Designing an antibody Fv against ribosomal protein uL18

The target was the bacterial large ribosomal subunit protein uL18: MRDKKKRKEELSEKRKKRVREKVKGNSLKPRLTVYKSLNHIYAQLIDDEEQSTLLGASSLSPEIRKSLNDKQNKTQISKTVGNYVAKLAKEKGIILVVFDRNRYRYHGRIRSLAEGAREGGLKF

The starting Fv, numbered sequentially along each chain: VH: QVQLVQSGAEVKKPGESLKISCKGSGYNSSNAYIGWVRQKPGKGLEWVGIILIKDSATRYSPSFQGLVTFSADKSSSTAYLQWSSLQASDTAIYYCAREYFKKKRRYYDVWGQGTTVTVSS VL: QSVLTQPPSASGTPGQRVTISCSGGSSDDISGPRNWYQQLPATAPKLLIYNNNQRASGVSDRFSGSKSGTSASLAISGLQSVDEADYFCAATKQYFAESLFGGGTKLTVL

A model of the two together, with the target as the first chain:
Amino acid sequence: MRDKKKRKEELSEKRKKRVREKVKGNSLKPRLTVYKSLNHIYAQLIDDEEQSTLLGASSLSPEIRKSLNDKQNKTQISKTVGNYVAKLAKEKGIILVVFDRNRYRYHGRIRSLAEGAREGGLKF
Amino acid sequence: QVQLVQSGAEVKKPGESLKISCKGSGYNSSNAYIGWVRQKPGKGLEWVGIILIKDSATRYSPSFQGLVTFSADKSSSTAYLQWSSLQASDTAIYYCAREYFKKKRRYYDVWGQGTTVTVSS
Amino acid sequence: QSVLTQPPSASGTPGQRVTISCSGGSSDDISGPRNWYQQLPATAPKLLIYNNNQRASGVSDRFSGSKSGTSASLAISGLQSVDEADYFCAATKQYFAESLFGGGTKLTVL
């Protein structure tokens, strides 16, 4: 009987690989990628042709930390991060992006960040 | 021999639509960035915007956002510039140009011959 | 608001050296490399200088470019009547693919 944990890890790696293989950004349509830890969430716009990060934001960004209070949950904070990264992108003329959910499923904090980015004016 | 060949001159009336073309040959055109540049009579060069042929990703100059539309046909290596409603102020020569983009160096290394668009009543 | 400023005209006599300036604003997003394009009368532009000081293929070594800060310069030594053209400096906003052209300089060979 194959170990259930090993099977889950194998499926997670396959999902991440498929996303990376289909999701690449360029200078006209950069890749909006997300990372999360237990307490924080990060978003970056990446130009894969130059292998460079164009801009980024996180729950640790000074502008976002100033607007936070103890009553906001992780999902609300994620939406704020999405709104902020979209604001930065629009100031630089970036409207179209390719969303990269990394290995995460599209729900919870990841979905809230994406919804915040869309509300902030990004299209994907 | 790398070439960009543009469609012929156009004479139009205000309010008419128009679609002009830029066909690339002599290189791997499916990954090409094609910029559009306007030159009004007696004036300088104005950047209109840019398109990536392979996925039709676009960026427009703020001055042209909403006024023109870019499109591409990957199989024919052709980029298009389109107006839904021409105005007399659109009278100009429109150039297409291939952007070389590697290692943070960006410049237009191949230019089409230009398409003259005349809009008059 | 990013602007590349060039003198509208320049002139010289055959054999002289002429320089054409191109100054940018203080915006961080136009601090990158400058390119130069030549447009002969009634023709399409052609690349002359890229990445500040690199000559395009087939361009005479009489043409040279330089950049210091946000200011760039095109120099033409040994001026010839065939150099009579419009000259445009250009920059691309490094992270955003937007290109800018200067207003152009009409070079007259006297």

All structures and binding outcomes here came from a structure prediction model, and none was measured in an assay.

1. The first mutant combined VH I51→T, F101→S and R106→L, and was predicted to bind more weakly than the starting design. In CDR-H3, F101 had rested against the target's E50 and R106 had hydrogen-bonded to its S27, while I51 in CDR-H2 only grazed the target's L28. Serine has little surface for packing, and a leucine side chain cannot donate a hydrogen bond. Either loss could have mattered, but the model could not place this mutant reliably, so its contacts were unknown.

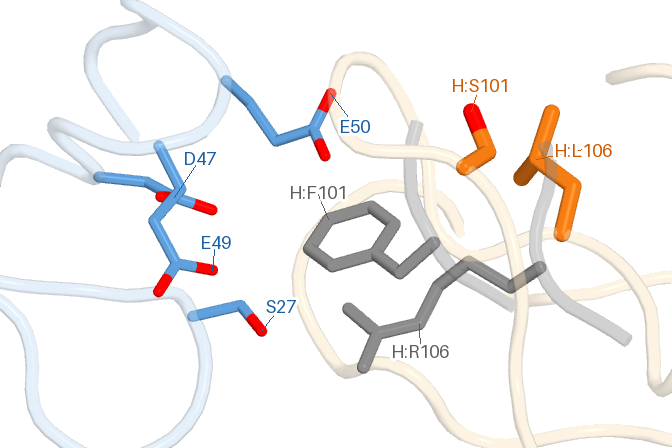
VH F101→S and R106→L near the target's S27, D47, E49 and E50, with old side chains in gray, new ones in orange and target residues in blue. Throughout, dashed lines are the polar contacts of just the one model drawn; only those that persist from model to model count as bonds in the text.

2. Pairing VH Y33→N with VL F96→E also gave weaker predicted binding than the start. Y33 in CDR-H1 had done double duty, lying against the target's L28 and E49 and hydrogen-bonding to E49. F96 in CDR-L3 had covered the target's K92 and I94. Asparagine lacks tyrosine's reach, and glutamate puts a charge where a nonpolar ring had been. No trustworthy complex emerged to show which change cost more.

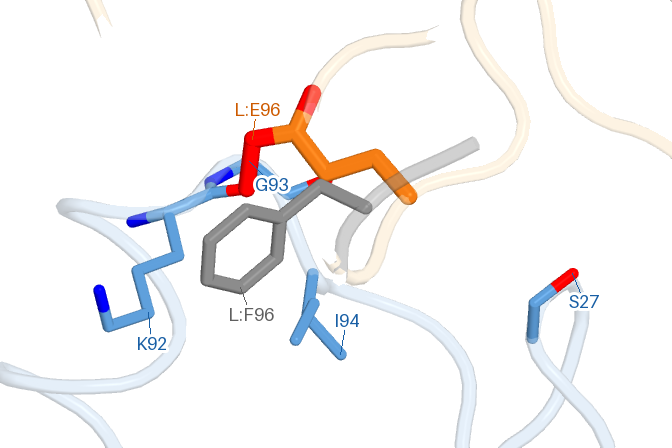
VL F96→E beside the target's K92, G93 and I94.

3. With VH R106→F and VL F96→R, the Fv was predicted to bind more weakly than the start. Phenylalanine could not reproduce the arginine's hydrogen bond to the target's S27, and the new VL arginine may have been unwelcome beside the positive charge of the target's K92. Both explanations were inferences, since the binding pose was again uncertain.

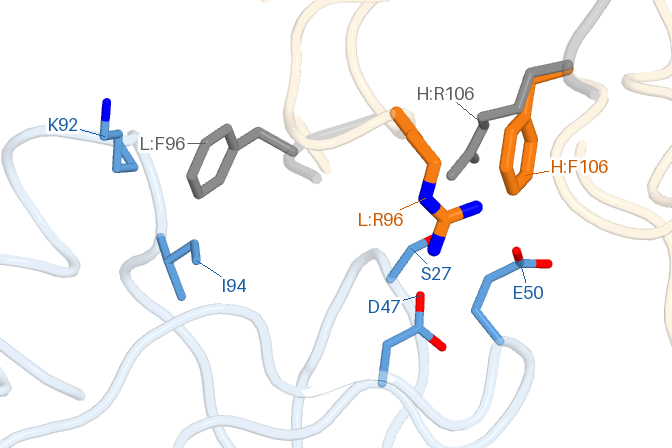
VL F96→R and VH R106→F, laid onto the earlier design's pose, with the target's S27, E50, K92 and I94.

4. Next came VH K102→G with VL Q94→R and A97→K, a mutant predicted to bind much more tightly than the start. Neither K102 nor Q94 had held a steady contact, and A97 had only brushed the target's S27 and L28. Now VL K97 lay along those residues and formed a salt bridge with the target's E49, while VL R94 hydrogen-bonded to the backbone of the target's T53. The backbones of VH G102 and K103 also hydrogen-bonded to E49, perhaps helped by glycine's flexibility. VH K103 took over from F101 in packing against the target's E50, although VH E99 came close to the like charge of E49.

Long, basic side chains seemed well suited to reaching this acidic loop and the neighboring strand, but no swap could take sole credit. All three were carried forward in the best design so far.

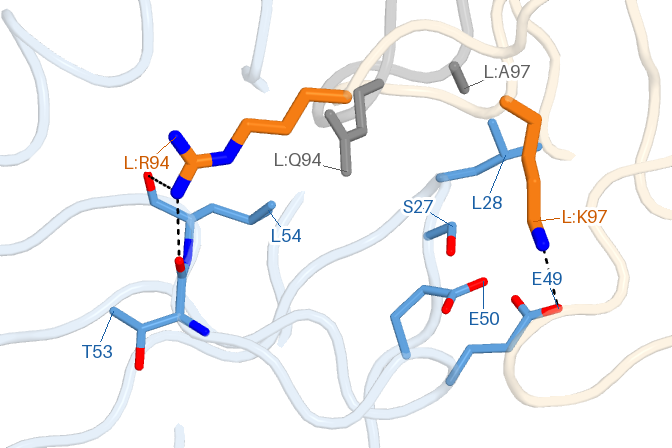
VL A97→K and Q94→R with the target's S27, L28, E49, E50, T53 and L54.

5. VL Y95→F and F96→T tightened predicted binding further, and both were kept. F95 packed against the target's L54, K92 and I94 just as the tyrosine had, so the hydroxyl appeared dispensable. The smaller T96 gave up the target's K92 and I94 and touched only G93. Across the interface, VH Y33 and R59 gained hydrogen bonds to the backbone of the target's S27 and L28, respectively, and VH L52 settled against its N26. VH E99 no longer crowded the target's E49, though the backbone bonds from VH G102 and K103 were lost.

The gain may therefore have come from a better seating of the whole Fv. Position 96 evidently did not need a ring in this setting, even though the earlier mutants with a charge there had fared poorly.

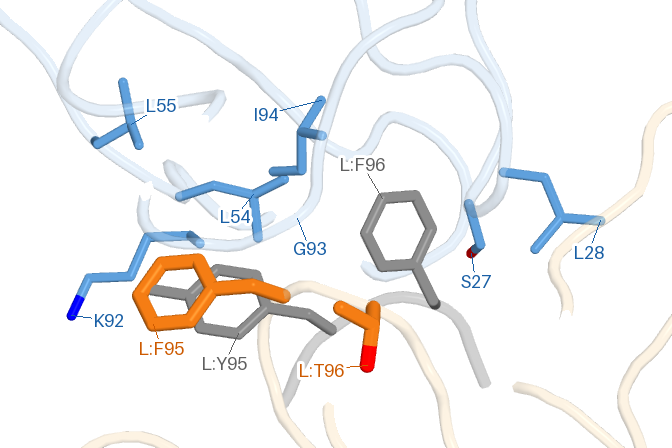
VL Y95→F and F96→T with the target's L54, K92, G93 and I94.

6. A mutant carrying VH Y33→Q with VL F95→E and K97→I was predicted to bind much more weakly than the best design so far. By this stage VL K97 formed salt bridges with the target's D47 and E50, which isoleucine could not do. Glutamate was an unlikely match for the nonpolar L54 and I94 that F95 had covered, and glutamine lacked the ring that Y33 laid against the target's L28 and E49. With no dependable pose, the loss could not be divided among them.

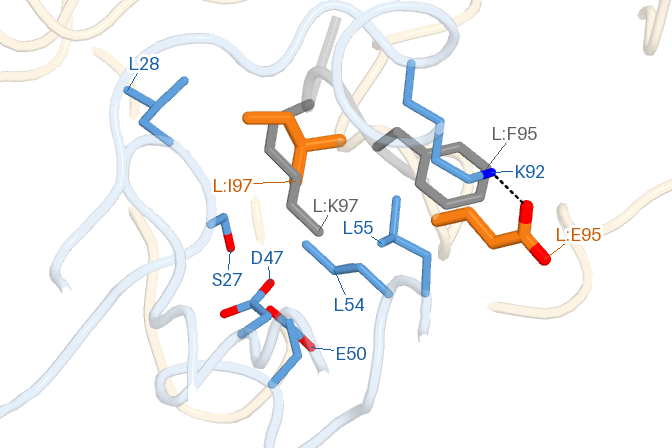
VL K97→I and F95→E among the target's S27, L28, D47, E50, L54 and K92.

7. Weaker binding was also predicted for VH F101→N with R106→K. Lysine preserved the arginine's hydrogen bond to the target's S27 and its salt bridge with E50, and added some packing on E50. N101, however, only skimmed the target's S27 and E49, where the phenylalanine had packed against E49. That lost packing was a plausible cause, but the change from arginine to lysine could not be cleared.

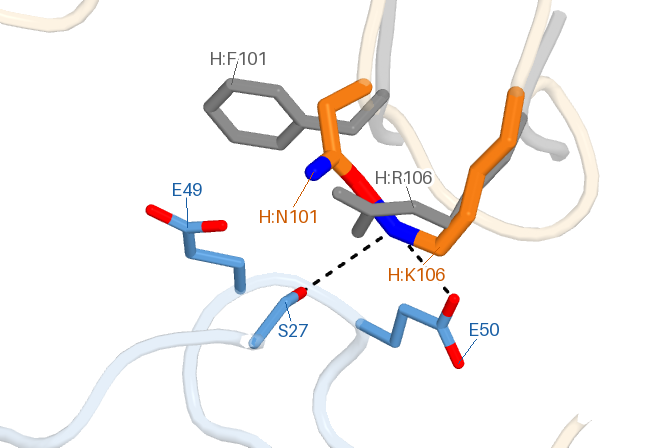
VH R106→K and F101→N beside the target's S27, E49 and E50.

8. The swaps VH Y33→T, VL R94→N and VL K97→T left the Fv predicted to bind far more weakly than the best design so far, and the model found no convincing placement. Each put a short polar side chain in place of a longer one. Y33 had reached the target's S27, L28 and E49, R94 its T53 backbone, and K97 its D47 and E50. Polarity alone was probably no substitute for that reach and, at VL 97, for positive charge.

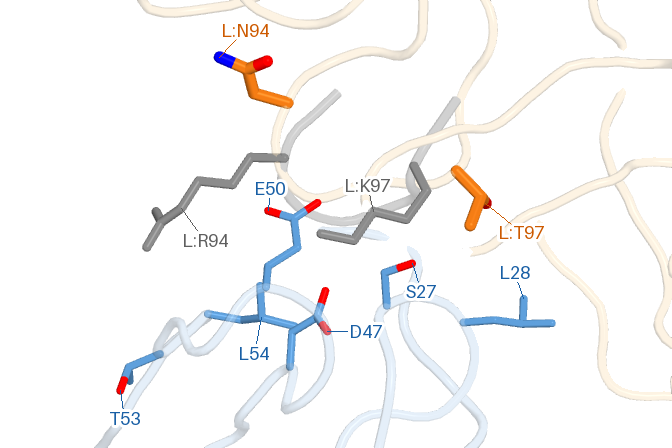
VL K97→T and R94→N with the target's S27, L28, D47, E50 and T53.

9. VH R59→D and K103→Q together weakened predicted binding. D59 still touched the target's L28 but lost the arginine's hydrogen bond to that residue's backbone. VH I50 lost its packing on L28, L52 left the target's N26, and Y33 lost its bond to the S27 backbone. There were gains in CDR-H3: Q103 packed on the target's E50 and bonded to its backbone, where the lysine had made only glancing contact, while F101 reached N26 and G102 bonded to E49. VH E99 also drew near E49 again. On balance, the new contacts apparently could not repay the looser hold around L28.

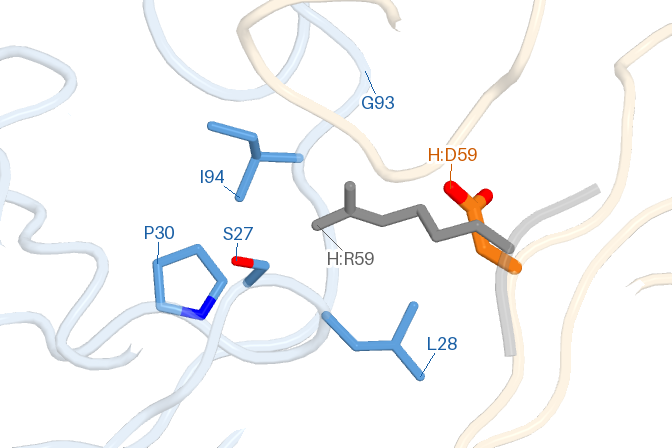
VH R59→D with the target's S27, L28, P30, G93 and I94.

10. For VH L52→Y, F101→R and R106→K, the prediction was much weaker binding. R101 traded packing on the target's E49 for a salt bridge, and K106 paired with both E49 and E50 but no longer bonded to S27. The bulkier Y52 left the target's N26 and scarcely reached L28. Meanwhile VH Y33 lost its hold on E49 and on the S27 backbone. Extra salt bridges thus did not guarantee a gain, perhaps because they came at the expense of the tyrosine's fit.

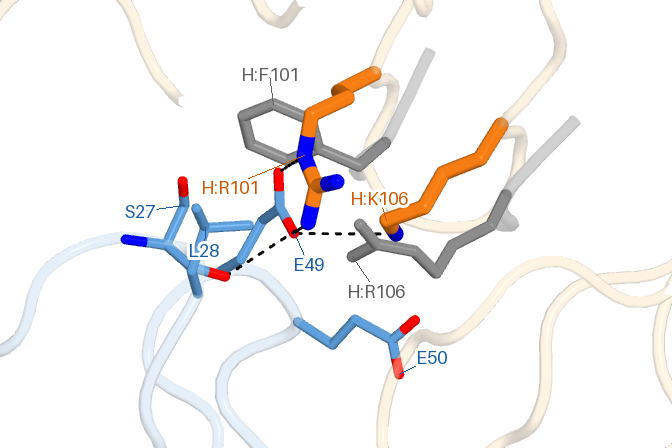
VH R106→K and F101→R near the target's S27, L28, E49 and E50.

11. Combining VH G102→N and R106→H with VL K97→V gave another mutant predicted to bind far more weakly. V97 still packed on the target's S27 and L28 but could not pair with D47 or E50. H106 packed on and hydrogen-bonded to E50, without the arginine's salt bridge or its bond to S27. N102 made no lasting contact, where glycine had grazed E50. VL R94 also let go of the target's T53, and VL F95 of K92 and I94, although VH R59 picked up G93. Removing positive charge from the acidic loop was a likely contributor, since packing there survived while the salt bridges did not.

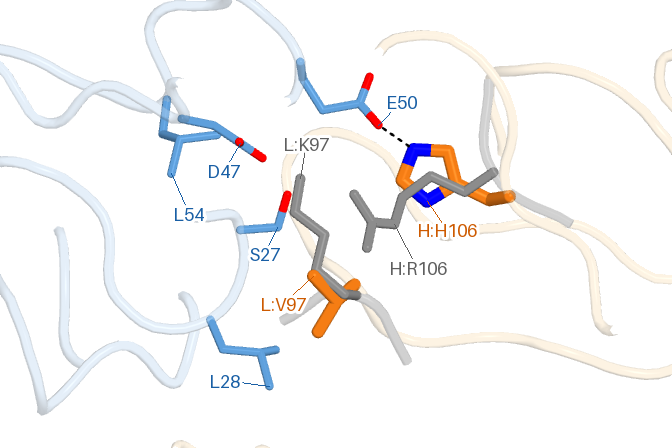
VL K97→V and VH R106→H with the target's S27, L28, D47 and E50.

12. VH A57→V with VL F95→H was predicted to bind about as tightly as the best design so far. V57 kept the contact with the target's L28 and extended to the target's L96. H95 covered the target's L54, K92 and I94 as phenylalanine had, and added a hydrogen bond to the L54 backbone. This suggested that the site accepted different flat rings, though opposing effects of the swaps could have canceled. Neither was carried forward.

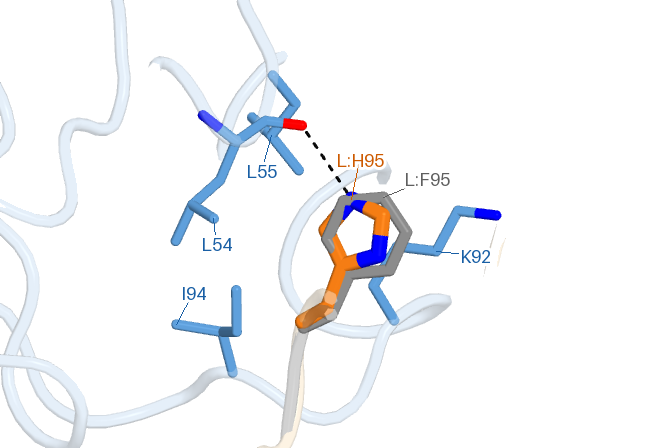
VL F95→H against the target's L54, L55, K92 and I94.

13. Predicted binding was much weaker with VH D55→G, VH R106→K and VL F95→M. G55 lost the aspartate's faint contact with the target's N26. This time K106 only brushed the target's E50, with neither the salt bridge nor the bond to S27. M95 kept the target's L54 and K92 but exchanged I94 for L55, and neighboring VL R94 lost its bond to T53. Flexible methionine may have located CDR-L3 less well than a ring, while lysine seemed an inconsistent stand-in for arginine.

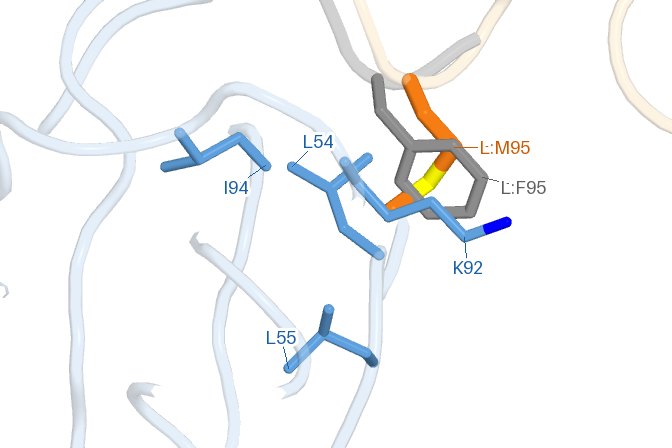
VL F95→M against the target's L54, L55, K92 and I94.

14. With VL S31→K and P33→N, the Fv was predicted to bind more tightly than the best design so far, and both swaps were kept. Neither CDR-L1 position had held a steady contact before. K31 now formed a salt bridge with the target's E50, while N33 stayed clear of the target. VL K97 lost its packing on the target's L28 but kept its salt bridges. The added charge pair was the simplest explanation, although replacing proline could also have helped by reshaping the loop.

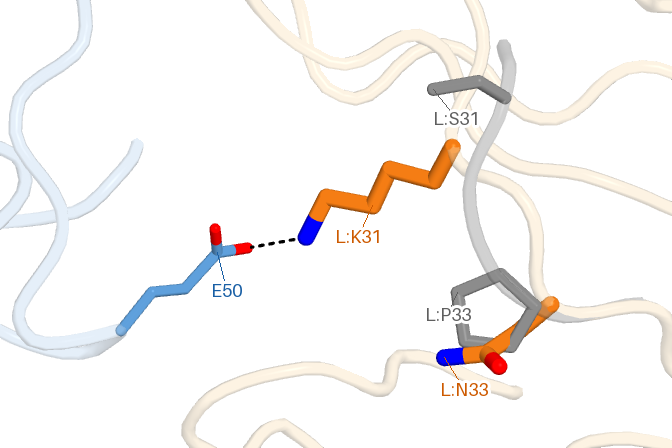
VL S31→K and P33→N with the target's E50.

The best design overall was that last mutant, carrying VH K102→G and VL S31→K, P33→N, Q94→R, Y95→F, F96→T and A97→K. It had a confidently modelled interface and was predicted to bind much more tightly than the start.

Its sequence was: VH: QVQLVQSGAEVKKPGESLKISCKGSGYNSSNAYIGWVRQKPGKGLEWVGIILIKDSATRYSPSFQGLVTFSADKSSSTAYLQWSSLQASDTAIYYCAREYFGKKRRYYDVWGQGTTVTVSS VL: QSVLTQPPSASGTPGQRVTISCSGGSSDDIKGNRNWYQQLPATAPKLLIYNNNQRASGVSDRFSGSKSGTSASLAISGLQSVDEADYFCAATKRFTKESLFGGGTKLTVL

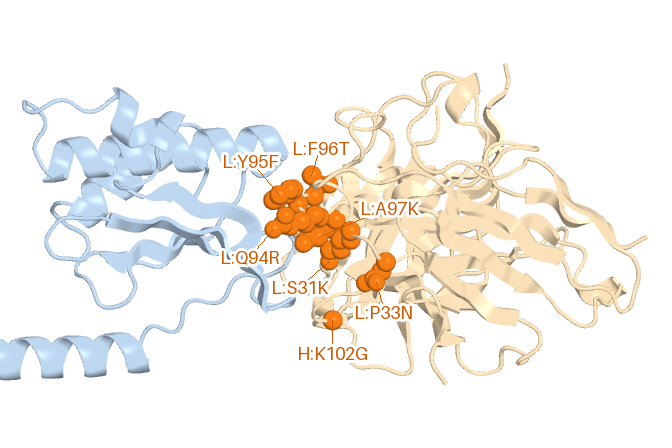
The whole final complex, with the target in pale blue, the Fv in pale orange and side chains that differ from the start as orange spheres.

What, then, did the predictions favor against this target? Around its N26, S27 and L28, they favored close packing and backbone hydrogen bonds: nonpolar VH I50, L52 and A57, arginine at VH 59, and tyrosine at VH 33, which also reached E49. At its acidic D47, E49 and E50, they favored long, positive side chains, namely VL K31, VL K97 and VH R106, alongside a ring at VH 101 and glycine at VH 102. On its T53, L54 and K92 to I94, they favored arginine at VL 94 to reach the backbone, a flat ring at VL 95 and a small, neutral residue at VL 96.

The predictions went against mutants that replaced VH Y33, F101 or R106, removed the charge at VL 97, made VH 59 or VL 95 acidic, or put either charge at VL 96. Because the swaps always came in groups, these were patterns and not verdicts on single residues. Added positive charge was favored where it reached the acidic loop while leaving the tyrosine's contacts intact.